# Greasy Helices Among Arginines: Binding a Deazaflavin-Dependent Oxidoreductase

The target is a deazaflavin-dependent oxidoreductase of the nitroreductase family, from *Pseudonocardia*. Its binding site poses a mixed chemical problem. Leu6, Leu9 and Met13 offer a nonpolar helical surface, and Gly112 and Pro113 offer a second small patch, but arginines lie all around them: Arg3, Arg16, Arg65, Arg67, Arg68 and Arg115. A binder must cover the greasy parts while giving the positive charges suitable partners. The starting design is a 63-residue minibinder whose strands supply mostly nonpolar side chains and whose loop at positions 50 to 54 is all aspartate. Every structure and every effect on binding described here is computed, not measured: a prediction model's presumably reasonable guess.

Target sequence: MDREQLRQLNQQMAQRIATAEPAPLVDGGYALRVVRTTGRTSGEPRDVPLAVIARDGRRYLVAPRARRDWVANLDAHPACSILGEDAPLTAVRRTDRTAALVALQYARTAHGPARSAFPFTPDALLDEVVAAMPEMAVFELVTTASTDSSTDSSAS

Starting binder sequence: LNLSEFTLTKIIKYPDETDYIYKKKDGGFTDFLFFVITKEGIRIFAVIKDDDDDGPYFAYELI

Computed backbone of the complex, before any changes:
Amino acid sequence: MDREQLRQLNQQMAQRIATAEPAPLVDGGYALRVVRTTGRTSGEPRDVPLAVIARDGRRYLVAPRARRDWVANLDAHPACSILGEDAPLTAVRRTDRTAALVALQYARTAHGPARSAFPFTPDALLDEVVAAMPEMAVFELVTTASTDSSTDSSAS
Amino acid sequence: LNLSEFTLTKIIKYPDETDYIYKKKDGGFTDFLFFVITKEGIRIFAVIKDDDDDGPYFAYELI
Repeated sequence: MDREQLRQLNQQMAQRIATAEPAPLVDGGYALRVVRTTGRTSGEPRDVPLAVIARDGRRYLVAPRARRDWVANLDAHPACSILGEDAPLTAVRRTDRTAALVALQYARTAHGPARSAFPFTPDALLDEVVAAMPEMAVFELVTTASTDSSTDSSAS
Repeated sequence: LNLSEFTLTKIIKYPDETDYIYKKKDGGFTDFLFFVITKEGIRIFAVIKDDDDDGPYFAYELI
């Protein structure tokens, strides 16, 4: 298998998610979305199908292993969006106990390959997940605040 | 799909599922097959992993 075949599968999956009715995202669960990032070297848009995890009214991305291309892209360029949503987003890297709880929630609700990718088992104690956080990446997705809502181009 | 091209390499048992993980013998598009056994049934995932690093992999549920 080569990188071009992987890119083609990525694009096919991203297109299916982008054109289908979005699965509902319920607090305590997750749903697949296409996240638009910026390539850390190229500066070009990168669309990647990712699970979006909902917890306590907030949304997150989780990499069970931090050495993922999309993690590096978001670390370099936190601005992102979810295709089908208008709001611009910022991916804020989290490493606190809340991030560990999000990772544990996802490991418990995911199945098969997504679950086994984590460096801990779903029955892990929270302190064990906290200790494993350096191997993982958790981002909170926050709406980017608009700074020009009061700025008026009255000079038209 | 031909299981003779895969070798069972790992079994992971969880309270709510058991995963049987098969690895492709000679490479190809699919690196692994996961047979995920739950009380609701069997789910099958094809996993494609980039060999060059710990970069992204994709898991696709087969019908």

## 1. Position 48

The first candidate has valine in place of Ile48, on the binder's strand 4. It ranks level with the best design so far, which stays unchanged. Ile48 packs against the target's Met1, Leu6 and Leu9; the shorter valine keeps both leucines but loses Met1. Since both side chains are nonpolar and branched, the swap is probably too mild to matter much.

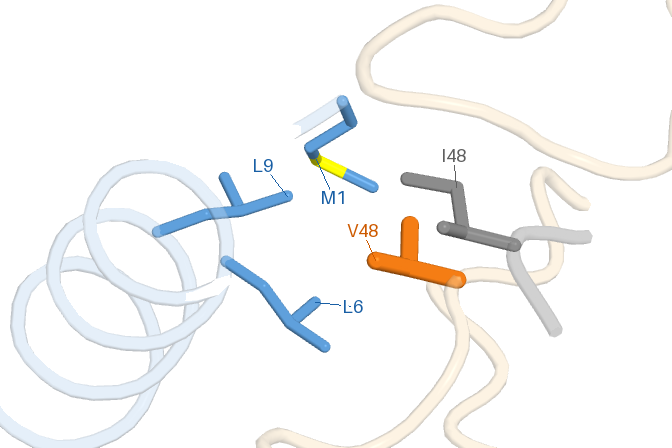
Valine in place of the binder's Ile48, near target residues Met1, Leu6 and Leu9; the old side chain is gray, the new one orange and the target blue. Here and below, any dashes link polar atoms that lie close in one sampled model; only those that persist from model to model count as bonds in the text.

## 2. Positions 50 and 60

This candidate combines alanine in place of Asp50, in the acidic loop, with glutamine in place of Tyr60, on strand 5. No predicted gain or loss follows, and neither change is kept. Asp50 gives up a salt bridge with the target's Arg3. Tyr60 gives up its packing on Leu9 and Met13, while Gln60 only grazes Arg16. The binder's Phe58 picks up contact with Met13, which may offset part of the loss, but the pair cannot show what either change does alone.

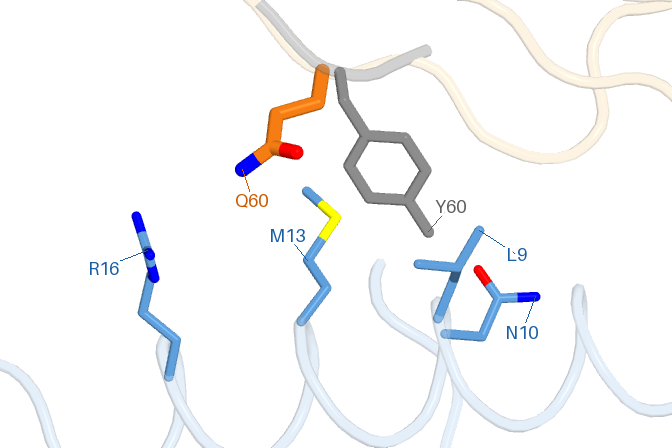
Glutamine in place of the binder's Tyr60, with target residues Leu9, Asn10, Met13 and Arg16.

## 3. Position 58

Here tryptophan stands in place of Phe58, on strand 5. The prediction places it level with the best design so far, so phenylalanine remains. Phe58 packs on the target's Leu6 and Asn10. Trp58 keeps both, reaches Met13 and Pro49, and adds a hydrogen bond to Asn10, while Gly55 of the binder loses a backbone hydrogen bond with Arg67. The wider contact brings no visible benefit, and the contacts do not fully say why.

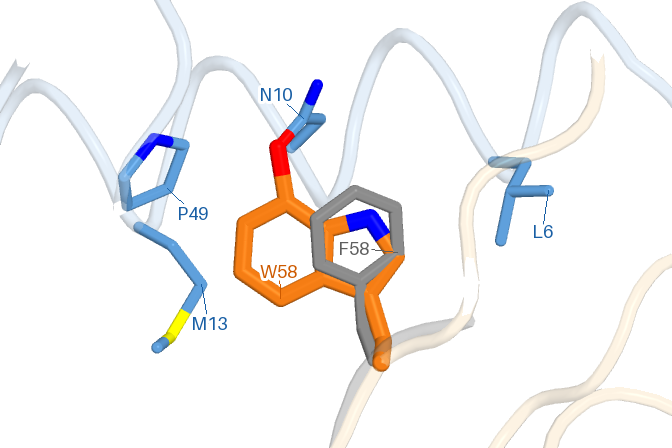
Tryptophan in place of the binder's Phe58, with target residues Leu6, Asn10, Met13 and Pro49.

## 4. Position 19

Leucine in place of Asp19, on strand 2, is expected to hurt binding, and the change is dropped. Asp19 makes only slight contact with the target's Gly112, whereas Leu19 packs against it. Nearby, however, the binder's Glu17 loses its hydrogen bond to His111, and Phe34 loses Gly112. A likely reading is that a new nonpolar contact with a glycine does not repay the disturbed polar one.

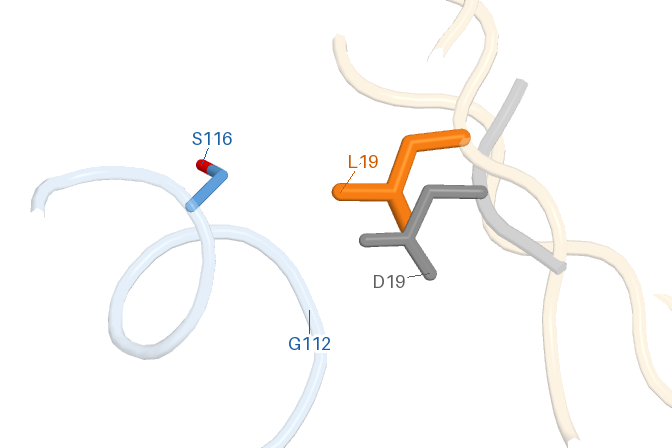
Leucine in place of the binder's Asp19, with target residues Gly112 and Ser116.

## 5. Positions 47 and 56

Two changes come together: alanine in place of Val47, on strand 4, and isoleucine in place of Pro56, in the loop before strand 5. The candidate comes out neither ahead nor behind, and the best design so far stands. Ala47 still packs on the target's Pro113. Pro56 leaves Arg68 and Asp69; Ile56 instead packs on Pro113 and Ala117, and its backbone hydrogen-bonds to Arg68. The whole binder also shifts on the target, so the separate effects cannot be read.

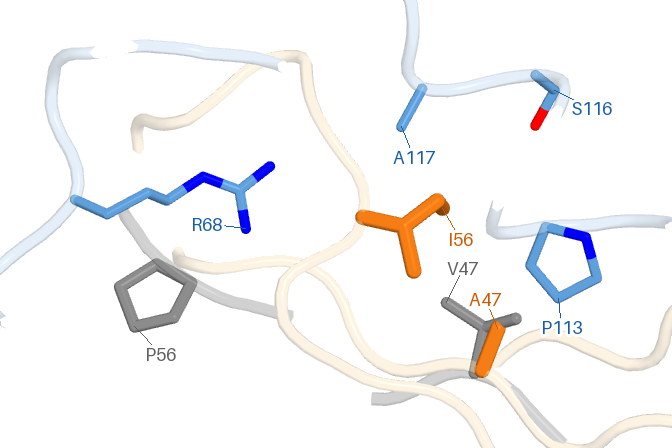
Isoleucine in place of Pro56 and alanine in place of Val47, with the old binder laid onto the new pose, near target residues Arg68, Pro113, Ser116 and Ala117.

## 6. Positions 17 and 57

With serine in place of Glu17, on strand 2, and leucine in place of Tyr57, in the loop before strand 5, the candidate ranks worse. Both changes are discarded. Glu17 forms a salt bridge with the target's Arg115 and hydrogen bonds to His111 and the backbone of Gly112; the short, uncharged Ser17 merely brushes His111 and Arg115. Tyr57 loses its packing on Arg68 and Pro113 and its hydrogen bond to the backbone of Pro113. The missing negative charge opposite Arg115 plausibly contributes, but the pair does not divide the blame.

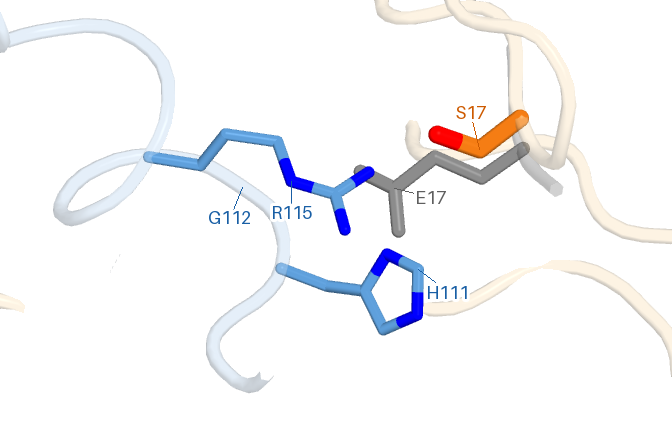
Serine in place of the binder's Glu17, with target residues His111, Gly112 and Arg115.

## 7. Position 54

Arginine in place of Asp54 reverses a charge in the acidic loop. The predicted ranking does not move, and aspartate is retained. Asp54 has a salt bridge with the target's Arg67. Arg54 still packs on that residue, and its backbone pairs with the backbone of Asp69. That new hydrogen bond may compensate for the lost salt bridge.

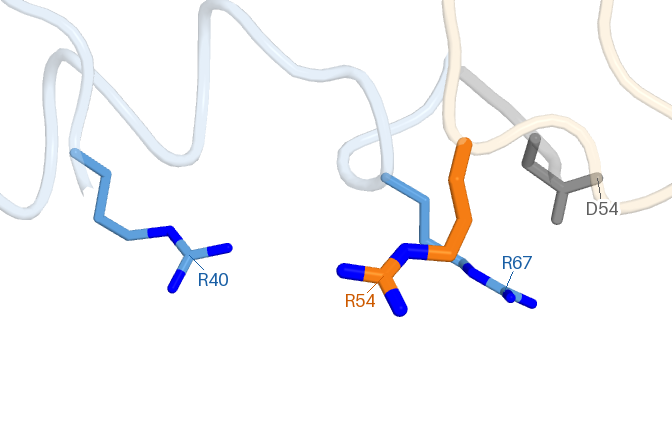
Arginine in place of the binder's Asp54, with target residues Arg40 and Arg67.

## 8. Position 34

The next candidate carries tyrosine in place of Phe34, on strand 3. It ranks better and becomes the best design so far, so Tyr34 is carried forward. Both rings pack on the target's Gly112 and Pro113. Elsewhere the binder's Tyr57 and Ala59 lose contact with Pro113, so the contacts do not explain the predicted gain. Tyrosine adds a polar hydroxyl while remaining aromatic, which may suit a partly polar edge.

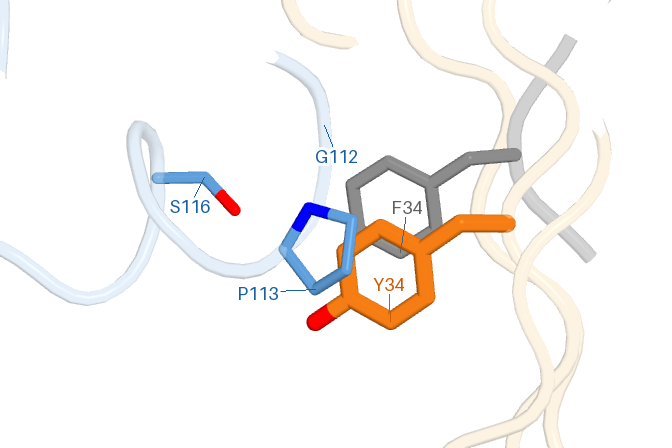
Tyrosine in place of the binder's Phe34, with target residues Gly112, Pro113 and Ser116.

## 9. Position 48 again

Valine in place of Ile48 returns, now alongside Tyr34. Again there is no predicted difference, and isoleucine stays. In this setting both side chains pack on the target's Leu6, and Phe58 of the binder gains Met13. The similar size and polarity of the two residues probably explain the tie.

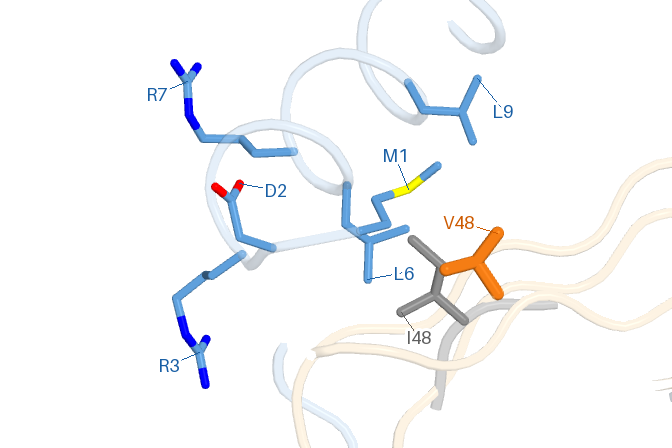
Valine in place of the binder's Ile48, with target residues Met1, Arg3, Leu6 and Leu9 among those drawn.

## 10. Position 57

Leucine in place of Tyr57, this time alone, falls behind in the prediction, and tyrosine is kept. Both side chains pack on the target's Arg68, but the binder shifts, and Asp54 loses its salt bridge with Arg67. An aromatic ring can sit favorably against a positively charged arginine in a way leucine cannot, a likely part of the predicted loss.

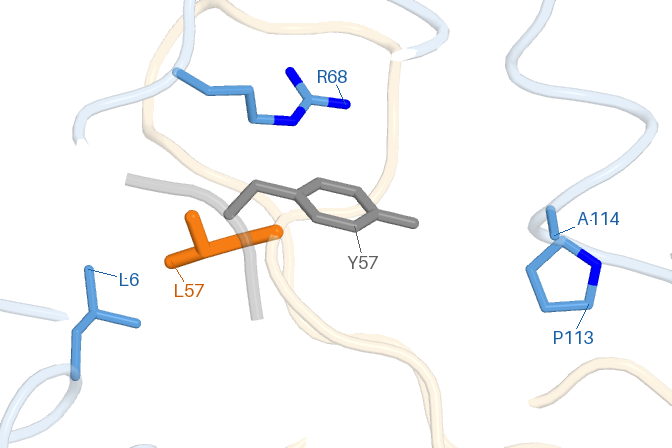
Leucine in place of the binder's Tyr57, with target residues Leu6, Arg68, Pro113 and Ala114.

## 11. Positions 34 and 45

This candidate joins serine in place of Tyr34, on strand 3, to aspartate in place of Phe45, on strand 4. It ranks far worse, and neither change survives. Tyr34 packs on the target's Gly112 and Pro113, and Phe45 on Pro113. With both rings gone, the model settles on no dependable placement, so the new contacts cannot be read. Small and charged side chains presumably cannot replace that nonpolar cover, though the two losses are not separated.

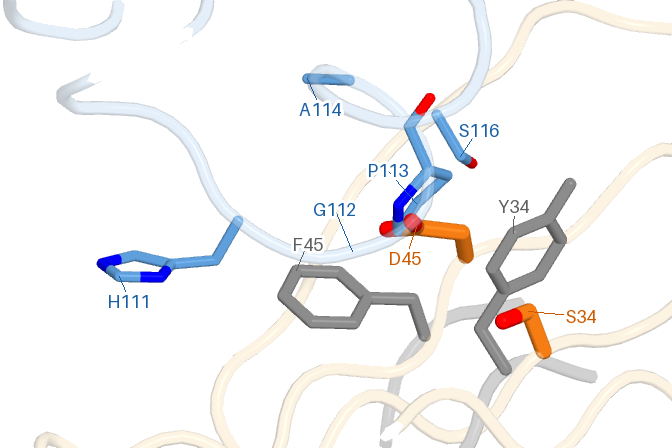
Serine in place of Tyr34 and aspartate in place of Phe45, the variant laid onto the earlier design's pose, near target residues Gly112 and Pro113.

## 12. Position 60

Glutamate in place of Tyr60, on strand 5, comes out ahead in the prediction and joins the best design so far. Tyr60 packs on the target's Leu9 and Met13; Glu60 instead forms a salt bridge with Arg16. Phe58 of the binder also packs on Met13. The opposite charges offer a simple explanation, consistent with the uncharged Gln60 only grazing Arg16 earlier.

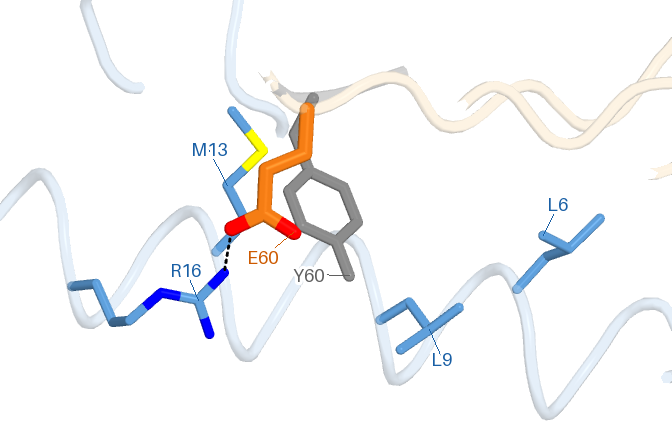
Glutamate in place of the binder's Tyr60, with target residues Leu6, Leu9, Met13 and Arg16.

## 13. Positions 28 and 46

Aspartate in place of Gly28, in the loop before strand 3, is paired with tyrosine in place of Ala46, on strand 4. The candidate is expected to help, and both changes are carried forward. Gly28 has no steady target contact, whereas the backbone of Asp28 pairs with that of the target's Met1. The neighboring Asp26 also hydrogen-bonds to Met1's backbone. Neither Ala46 nor Tyr46 holds a steady contact with the target. The new contacts point toward position 28, but no candidate tests either change alone.

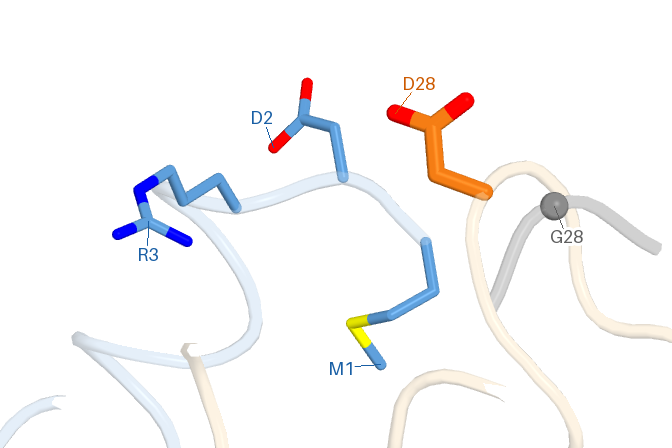
Aspartate in place of the binder's Gly28, with target residues Met1, Asp2 and Arg3.

## 14. Positions 29 and 57

Methionine in place of Phe29, on strand 3, and leucine in place of Tyr57 together bring a predicted loss, so both are set aside. Phe29 packs on the target's Met1, Asp2, Arg3 and Leu6; Met29 keeps all but Asp2. Leu57 still packs on Arg68, yet the binder's Asp28 loses its pairing with Met1, and Asp53 loses Arg65 and Arg68. Leucine at 57 also ranks worse alone, so the harm cannot be pinned on methionine.

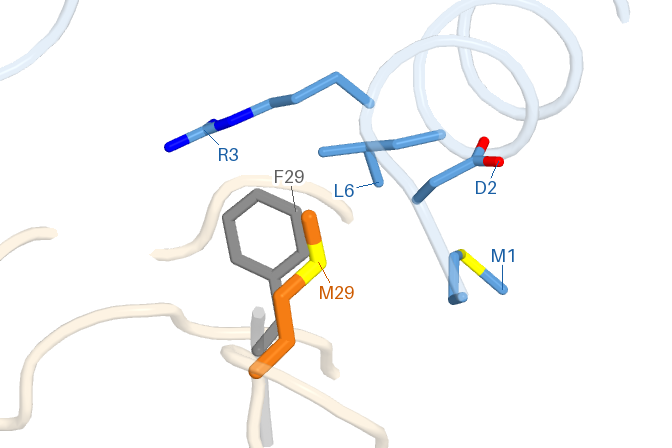
Methionine in place of the binder's Phe29, with target residues Met1, Asp2, Arg3 and Leu6.

## 15. Position 48 with an aromatic

Phenylalanine in place of Ile48 ranks far worse, and isoleucine remains. Ile48 packs on the target's Met1 and Leu6; Phe48 keeps Met1 but exchanges Leu6 for Leu9. Asp50 gains a salt bridge with Arg3, while Asp28 loses Met1 and Asp53 loses Arg65 and Arg68. The bulkier ring probably does not fit where valine and isoleucine do.

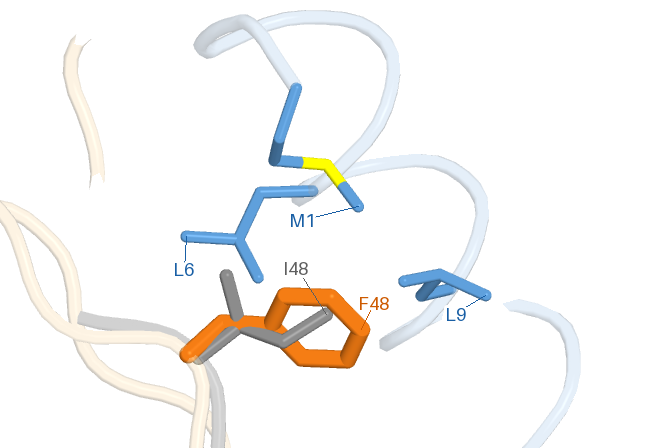
Phenylalanine in place of the binder's Ile48, with target residues Met1, Leu6 and Leu9.

## 16. Position 53

Glutamate in place of Asp53, in the acidic loop, is expected to hurt, and aspartate stays. Asp53 packs on the target's Arg65 and forms a salt bridge with Arg68; Glu53 holds neither. The charge is the same, so the longer side chain is the likely problem.

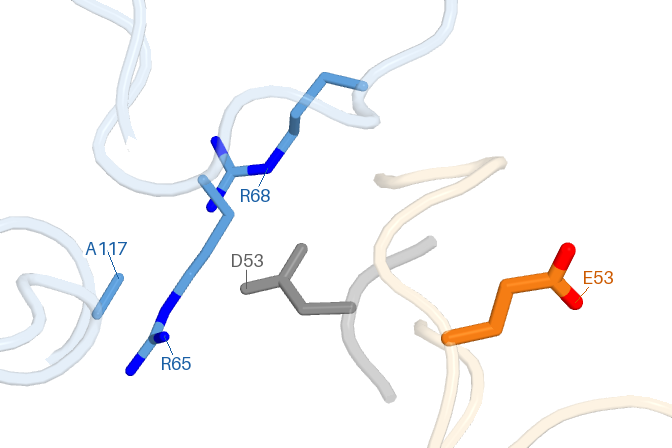
Glutamate in place of the binder's Asp53, with target residues Arg65, Arg68 and Ala117.

## 17. Position 57 with a positive charge

Arginine in place of Tyr57 is behind in the prediction, leaving the best design so far as it was. Tyr57 packs on the target's Arg68; Arg57 puts a like charge close to Arg3 and Arg68, although it packs on Leu6 and keeps the backbone hydrogen bond to Asn10. Asp50 and Asp54 gain salt bridges, with Arg3 and Arg68, but Asp53 loses its own with Arg68. Repulsion between like charges is a reasonable explanation.

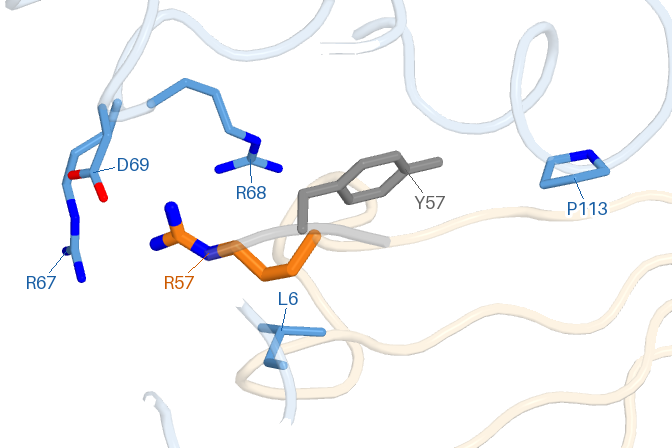
Arginine in place of the binder's Tyr57, with target residues Leu6, Arg67, Arg68, Asp69 and Pro113.

## The final design

The best design overall carries Tyr34, Glu60, Asp28 and Tyr46, and is predicted to rank far better than the start.

Final binder sequence: LNLSEFTLTKIIKYPDETDYIYKKKDGDFTDFLYFVITKEGIRIFYVIKDDDDDGPYFAEELI

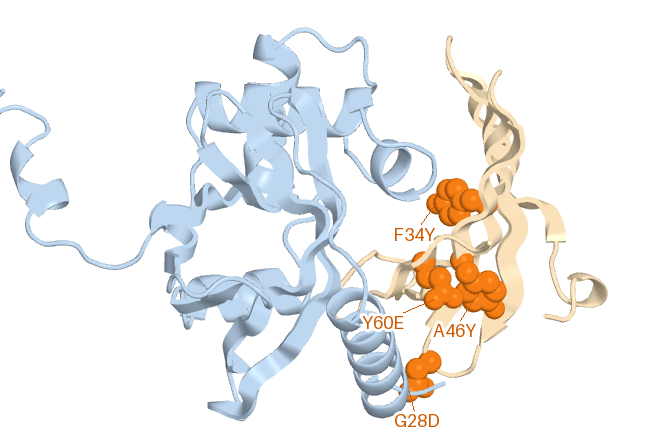
The whole final complex, with the target pale blue, the binder pale orange and the side chains that differ from the start as orange spheres.

## What this target wants from a binder

The predictions favor nonpolar cover with charge placed at chosen points. Position 48, facing Met1 and Leu6, wants a branched aliphatic side chain: isoleucine and valine rank alike, and phenylalanine is far worse. Position 34 favors tyrosine over phenylalanine against Gly112 and Pro113. Losing the rings at 34 and 45 together is to be avoided, though their separate shares are unknown.

Negative charge is favored near the arginines, but its position and length matter. Glutamate suits position 60, opposite Arg16, and aspartate beats glutamate at 53, near Arg65 and Arg68. Glu17, facing Arg115, looks worth keeping, although its loss is seen only alongside another change. Position 54 tolerates even arginine. Position 57 wants tyrosine against Arg68, since both leucine and arginine rank worse there alone. Position 19 disfavors leucine. Asp28 probably helps by pairing with Met1, but its gain arrives together with Tyr46 and remains shared.